# A minibinder against a putative pre-16S rRNA nuclease

The target was a putative pre-16S rRNA nuclease from Planctomycetota, or possibly one domain of it: MPTTTTTAEDGFPATGRLASVDYGTVRIGVAICDPDWILASPLEVHPVSTPEKDAQYFIDLAKSERIAAWVVGLPIHCDGGESDKSKESRKFAAWLKETTGLPTRLFDERFTTVAANAKIRQGKTTRKKTKQRVDAVAAQVLLESFLEACRYRGELAGHCLEDSTSDESLDDA

The starting binder was a helical protein of 80 residues: QRSAAAKDSRDLLLELREALYNDDEDEAEEVFRELRNSPNYDYYMSILLRYLERQASRDGGFGADFRRQLRTLRRLLRRQ

The two are predicted to dock like this:
Amino acid sequence: MPTTTTTAEDGFPATGRLASVDYGTVRIGVAICDPDWILASPLEVHPVSTPEKDAQYFIDLAKSERIAAWVVGLPIHCDGGESDKSKESRKFAAWLKETTGLPTRLFDERFTTVAANAKIRQGKTTRKKTKQRVDAVAAQVLLESFLEACRYRGELAGHCLEDSTSDESLDDA
Amino acid sequence: QRSAAAKDSRDLLLELREALYNDDEDEAEEVFRELRNSPNYDYYMSILLRYLERQASRDGGFGADFRRQLRTLRRLLRRQ
């Protein structure tokens, strides 16, 4: 397993089951992928509760699903600036890493909105029950986008928790 | 253009997953036939089967949809 970049030095794996988290103040969408990073699926929507109950949920989930690492969505403004929601997502990602002891990366959600809308439109052959599933589908789109970015780049995508404050220098190229 | 055979087979797997999701049995059968003849078929089919079996075993709102998809895939496997 090569440690070729700053991102690799955060301990994030090159294979193994990942889970993505679409953080919200009321509900958290969760998705997982297979260990070879081919298919992602929605897993569930977790209602936000007390910090203690939420910690137990993610610890138990990591064990039962054998999760190797987390990908947390980063809902920054279209112009690249921080929003209140993106600041909360950063706090959540740090808490998740500390709580579970697993590597965690942030992934920019700006481009996942278009993909999520397209997927929802195509999947509407059946029912409106998809409103209750939206957060988990959003987590699925987030994870699919992360996996595709990794595949396209030939290396890990996303941002280390500490490196995300300097991300602007990478985008000016 | 397209250089990796795994990329082609991966795209076919994603198309099959999407056809199953949309309950489009005609498209699922067509894509399945292409995937069956593609490199690494056994590897990719094992991933899709494990994916559907894992998801179909879950309680809640997603499980029923995945059980339907798994039944469709099993029909395709039986008819070859």

The site centred on a target loop carrying Ile38 and Leu39 and the strand that follows, Ala40 to Glu44. Nearby helices contributed charged side chains, including Glu65, Lys119, Arg133 and Glu148. All structures and effects on binding were evaluated in silico, not measured. Each trial made two replacements in the template, the best binder so far, and was ranked against it.

## The Ile38–Leu39 loop and its flanks

Trial 1, R10V with I47M, ranked worse. In the binder's helix 1, Val10 still lay against target Ile38 and Arg151 but could not keep arginine's salt bridge to Glu148. In helix 3, Met47 reached the same loop residues as isoleucine. The lost charge pair was the more visible change, though either replacement may have mattered.

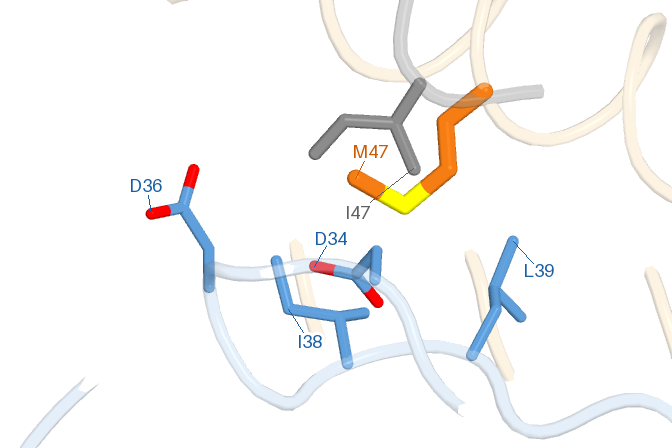
I47M beside target Asp34, Asp36, Ile38 and Leu39, with the old side chain gray, the new one orange and target residues blue. These views use one predicted model apiece and draw its polar contacts as dashes; some don't hold up in repeat predictions, and the text doesn't count them.

Q55F and D65N, in trial 2, ranked far worse. Binder Gln55 had hydrogen-bonded to target Ser41 and the Pro42 backbone, whereas phenylalanine could only rest on Ile32 and Leu43. In helix 4, neutral Asn65 gave up the salt bridge to target Arg133. The new nonpolar contacts apparently did not repay these polar losses.

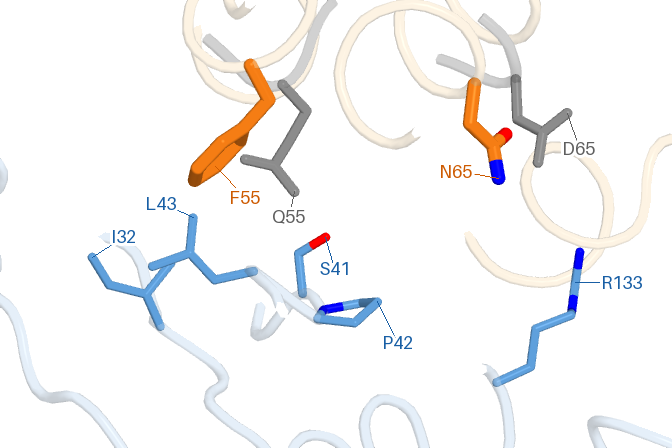
Q55F and D65N with target Ile32, Ser41, Pro42, Leu43 and Arg133.

Trial 3 combined Y44V and R58V and was expected to hurt binding badly. Binder Tyr44 had covered target Ile38, while Arg58, in the loop after helix 3, had lain on Leu43 and paired with Glu65. Neither short valine held a contact. The binder shifted, and helix 1 lost several interactions.

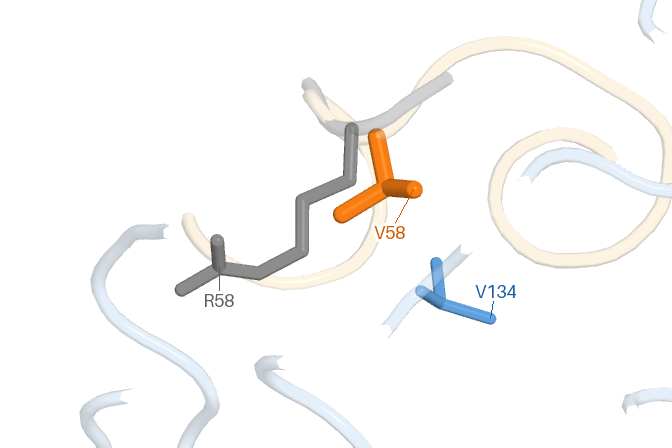
R58V near target Val134, with the old binder laid onto the new pose.

With L13I and E18Q, trial 4 ranked worse. Binder Leu13 had packed against target Leu39, but isoleucine only grazed Ile38. The uncharged Gln18 lost glutamate's salt bridge to target Lys119, and hydrogen bonds to Ala40 and Ser41 disappeared elsewhere.

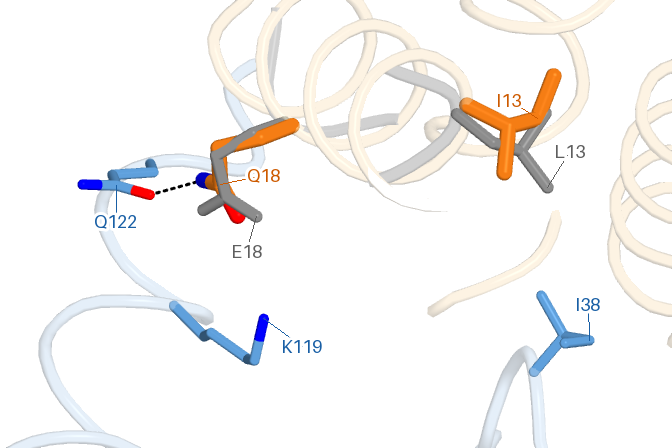
E18Q and L13I with target Ile38, Lys119 and Gln122, the old binder laid onto the new pose.

Trial 5, R10Q with L48F, ranked far worse. Binder Gln10 kept target Ile38 but lost Glu148 and Arg151. Phe48 sat on target Leu39 as leucine had, though its bulk may have disturbed helix 3, where Gln55 lost its bond to target Ser41.

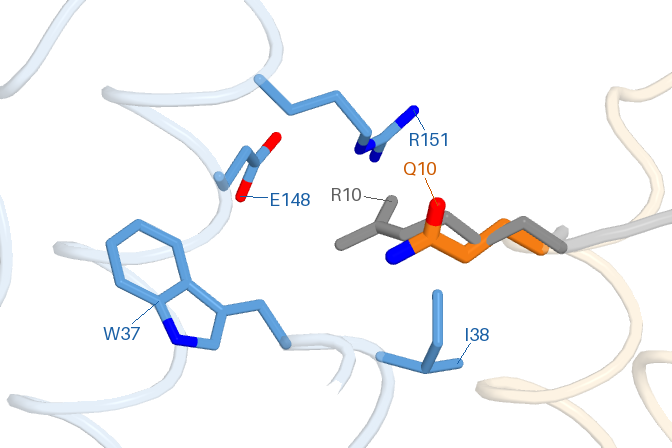
R10Q with target Trp37, Ile38, Glu148 and Arg151.

R10K and L13A, in trial 6, were expected to hurt. Binder Lys10 kept the positive charge and paired with target Glu144 and Glu148, but it left Ile38, and Ala13 scarcely reached Leu39. The binder moved and lost its salt bridge to target Lys119. Charge alone may not reproduce arginine's fit here.

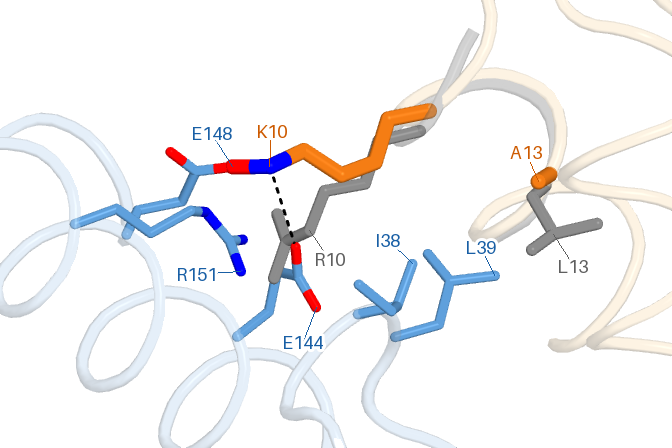
R10K and L13A with target Ile38, Leu39, Glu144, Glu148 and Arg151, the old binder laid onto the new pose.

## Along helices 1 and 3

Trial 7 paired R17L with Y44I and ranked far worse. Binder Arg17 had touched target Leu39, hydrogen-bonded to the Ala40 backbone and paired with Glu144. Leucine can make neither polar interaction, and isoleucine lacks the reach of tyrosine. The variant could not be placed reliably, so its contacts were unknown.

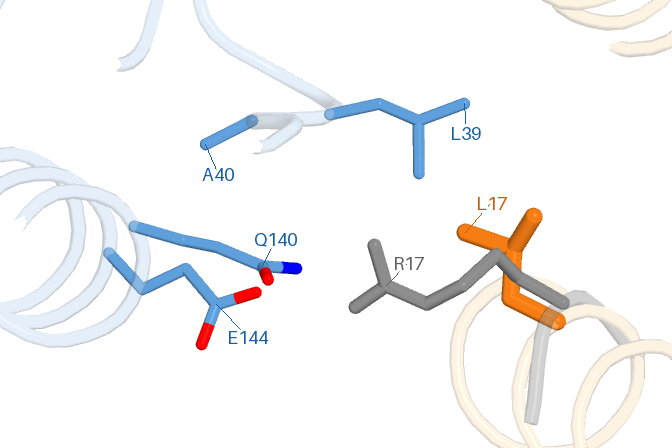
R17L with target Leu39, Ala40, Gln140 and Glu144, the variant laid onto the earlier pose.

In trial 8, N22H with R54N ranked worse. Binder His22 settled against target Gln122, which asparagine had only brushed. Binder Arg54 had paired with target Glu65, albeit near the like charges of target Arg17 and Arg66, and Asn54 made no lasting contact. Which replacement carried the cost was unclear.

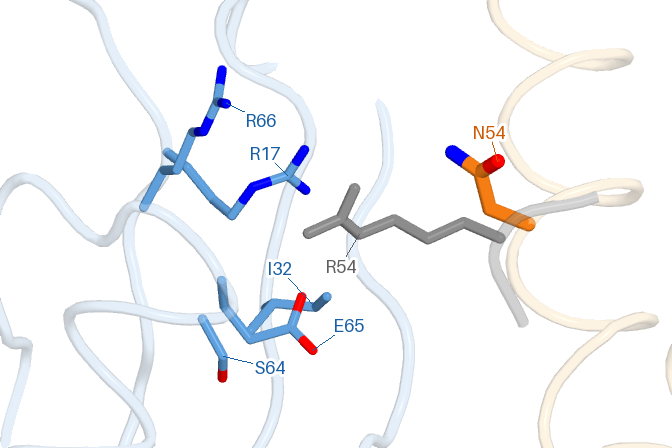
R54N with target Arg17, Ile32, Ser64, Glu65 and Arg66.

Trial 9, R17K with Y44A, ranked far worse. Binder Lys17 preserved the interactions with target Leu39, Ala40 and Glu144, while Ala44 lost Ile38 altogether. That suggested the missing aromatic ring was the larger problem.

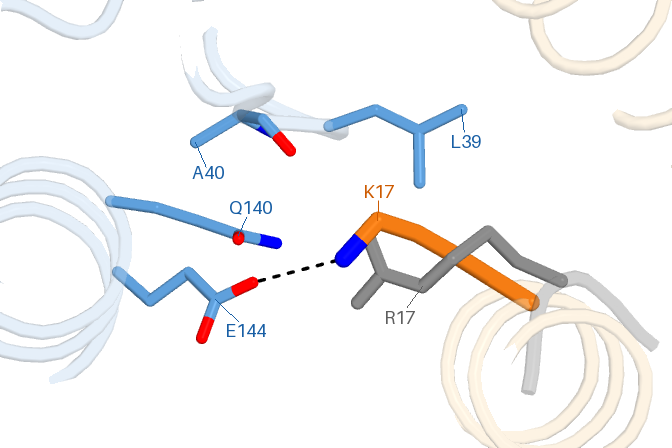
R17K with target Leu39, Ala40, Gln140 and Glu144.

R17N and Y21W, in trial 10, ranked better and gave the new template. Binder Asn17 kept only the contact with target Leu39, shedding the Ala40 and Glu144 interactions but also a like-charge approach to Lys119. Binder Tyr21 had hardly touched target Gly123, whereas the larger tryptophan reached Pro42. An indole against a proline ring plausibly outweighed the polar losses, although neither replacement was tested alone.

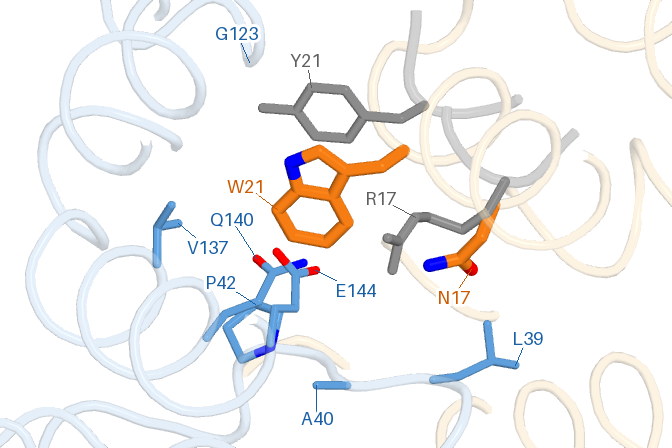
Y21W and R17N with target Leu39, Ala40, Pro42, Gly123, Val137, Gln140 and Glu144.

## The target strand and its neighbours

Trial 11 introduced R58Q and F66V, which were expected to hurt a great deal. Binder Gln58 traded the salt bridge with target Glu65 for a hydrogen bond to the Leu43 backbone. The smaller Val66 lost phenylalanine's contact with target Ser41, and binder Tyr51 and Gln55 lost their hydrogen bonds to that serine. The ring may have supported this polar cluster.

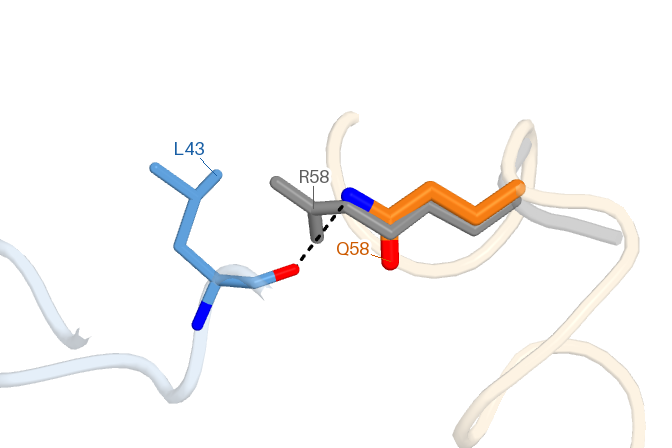
R58Q beside target Leu43, with the old binder laid onto the new pose.

Y51H with G60S, trial 12, ranked better and was carried forward as the template. Binder Tyr51 had hydrogen-bonded to the backbones of target Ile32 and Ser41. Histidine gave up those bonds but kept one to the Ser41 side chain, nestling against Ile32, Cys33 and Leu39. In the binder's loop, Ser60 only skimmed target Leu43 and Glu44. The smaller ring may have let helix 3 settle, since binder Arg54 gained bonds to the target backbone at Ser64 and Glu65.

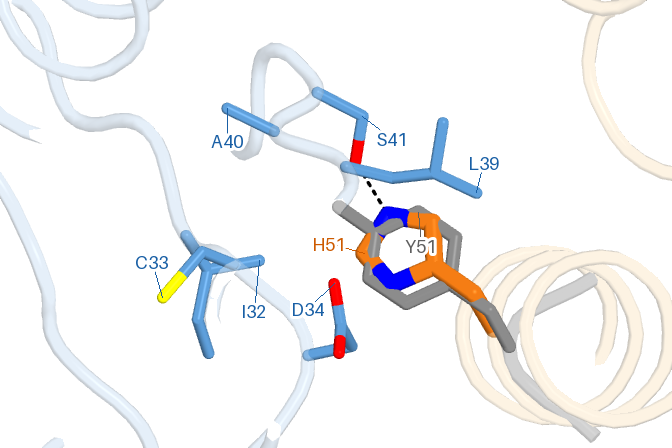
Y51H with target Ile32, Cys33, Asp34, Leu39, Ala40 and Ser41.

Trial 13, L13A with R58H, ranked about level, and the template stayed. Binder Ala13 again nearly lost target Leu39, so that contact looked dispensable here. His58 gave up salt bridges to target Glu44 and Glu65, yet still lay on Leu43 and hydrogen-bonded to Glu65. Keeping both partners, as valine and glutamine had not, may have been enough.

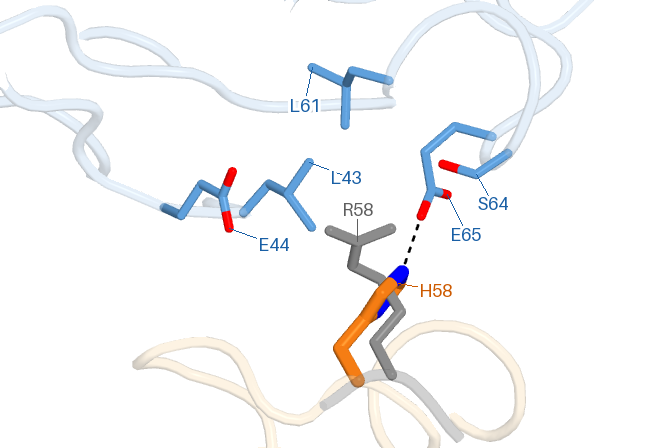
R58H with target Leu43, Glu44, Leu61, Ser64 and Glu65.

D8H and I47M, in trial 14, ranked worse. Near the binder's N-terminus, His8 lost aspartate's salt bridge to target Arg151, and Met47 no longer touched Asp36. Binder Arg10 also parted from target Glu148, and His51 from Ile32 and Cys33. Flexible methionine may seat helix 3 less well than isoleucine, which would fit trial 1.

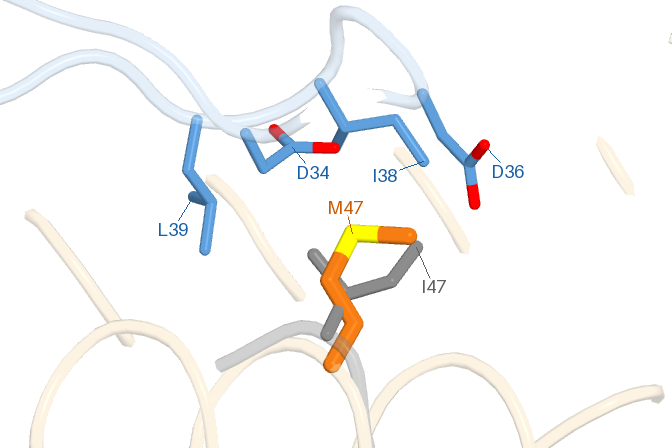
I47M with target Asp34, Asp36, Ile38 and Leu39.

Trial 15, I47N with F62D, ranked far worse. Binder Ile47 had packed into the target loop, and Phe62 in helix 4 had spanned Pro42, Leu43, Glu44, Arg133 and Ala136. In a shifted pose, Asn47 met target Pro42 and Asp62 paired with Arg27 and Arg133. Those salt bridges seemed a poor exchange for two hydrophobic anchors.

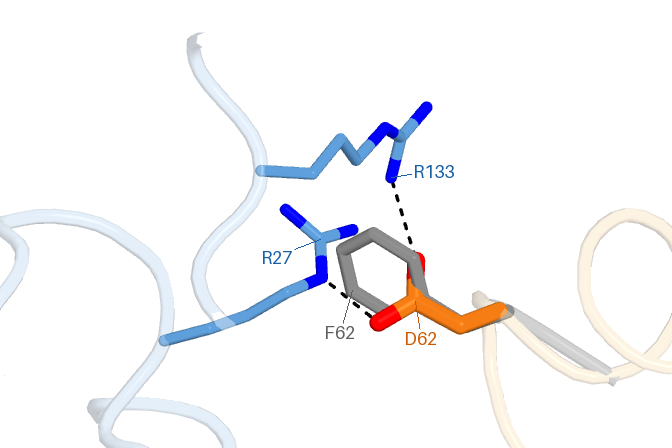
F62D with target Arg27 and Arg133, the old binder laid onto the new pose.

## The rim at target Glu65 and Arg133

L13V and R54H, in trial 16, left the ranking essentially unchanged and were not kept. Binder Val13 only brushed target Ile38 and Leu39. His54 replaced arginine's salt bridge and backbone bonds with a hydrogen bond to target Glu65, while removing a positive charge from beside target Arg17 and Arg66. Loss and relief may have balanced.

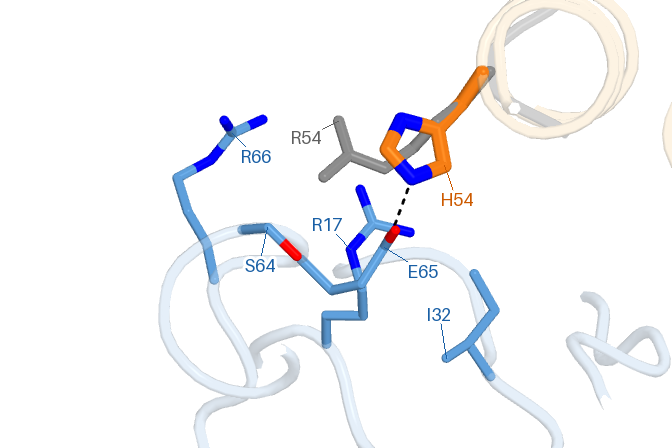
R54H with target Arg17, Ile32, Ser64, Glu65 and Arg66.

Trial 17, R54S with R68H, also ranked about the same, leaving the template in place. Binder Ser54 held no contact, and position 68 had none before or after. Arg54 thus appeared to add little on balance. The drop in trial 8 may have come from His22, from asparagine specifically or from the earlier template.

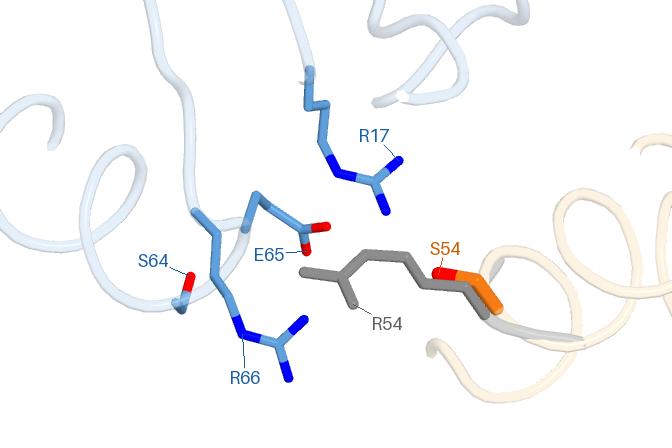
R54S with target Arg17, Ser64, Glu65 and Arg66.

With Y44K and D65N, trial 18 ranked far worse. Binder Lys44 barely reached target Ile38, and Asn65 lost the salt bridge to Arg133. Both positions had figured in large drops before, but never alone, so their shares remained unknown.

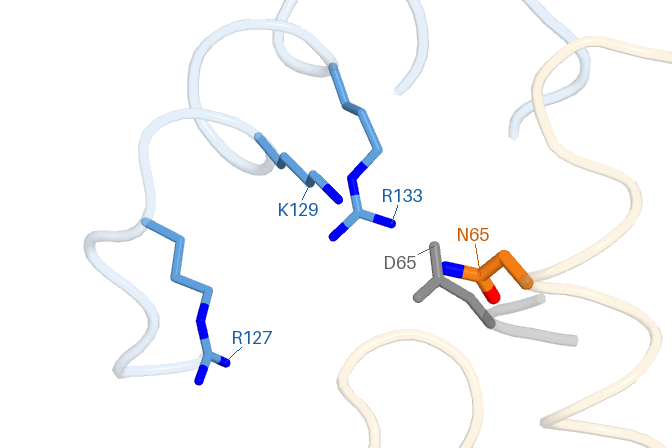
D65N with target Arg127, Lys129 and Arg133.

## The interface as a whole

The best design came from trial 12 and carried R17N, Y21W, Y51H and G60S. It ranked far better than the start, with a confidently predicted interface.

Its sequence was: QRSAAAKDSRDLLLELNEALWNDDEDEAEEVFRELRNSPNYDYYMSILLRHLERQASRDSGFGADFRRQLRTLRRLLRRQ

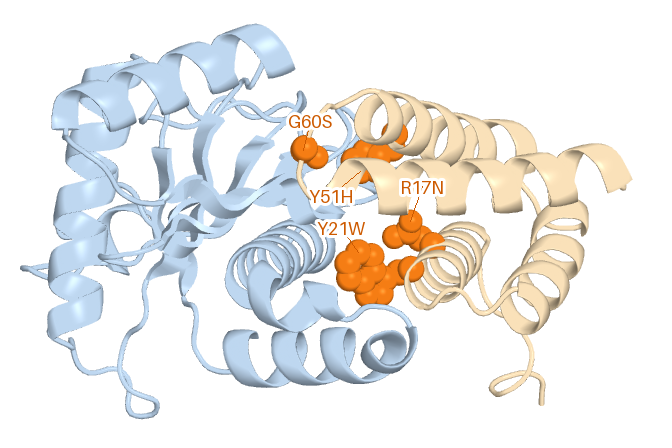
The final complex, with the target pale blue, the binder pale orange and side chains that differ from the start as orange spheres.

The predictions favored a hydrophobic core, with binder Tyr44, Ile47 and Leu48 over target Ile38 and Leu39, and Trp21, Phe62 and Phe66 around target Pro42. They favored polar partners for target Ser41, supplied by binder His51 and Gln55, and arginine or histidine at binder position 58 to hold target Leu43 and Glu65. At the edges, the preferred designs kept binder Asp8, Arg10, Glu18 and Asp65 opposite target Arg151, Glu148, Lys119 and Arg133, respectively.

Binder positions 13, 54 and 68 looked tolerant in the final template, and position 17 needed no charge alongside Trp21. Because replacements came in pairs, these assignments remained inferences. The predictions argued against removing the ring at binder position 44, shrinking the other hydrophobic anchors or making them polar, and neutralizing the edge salt bridges.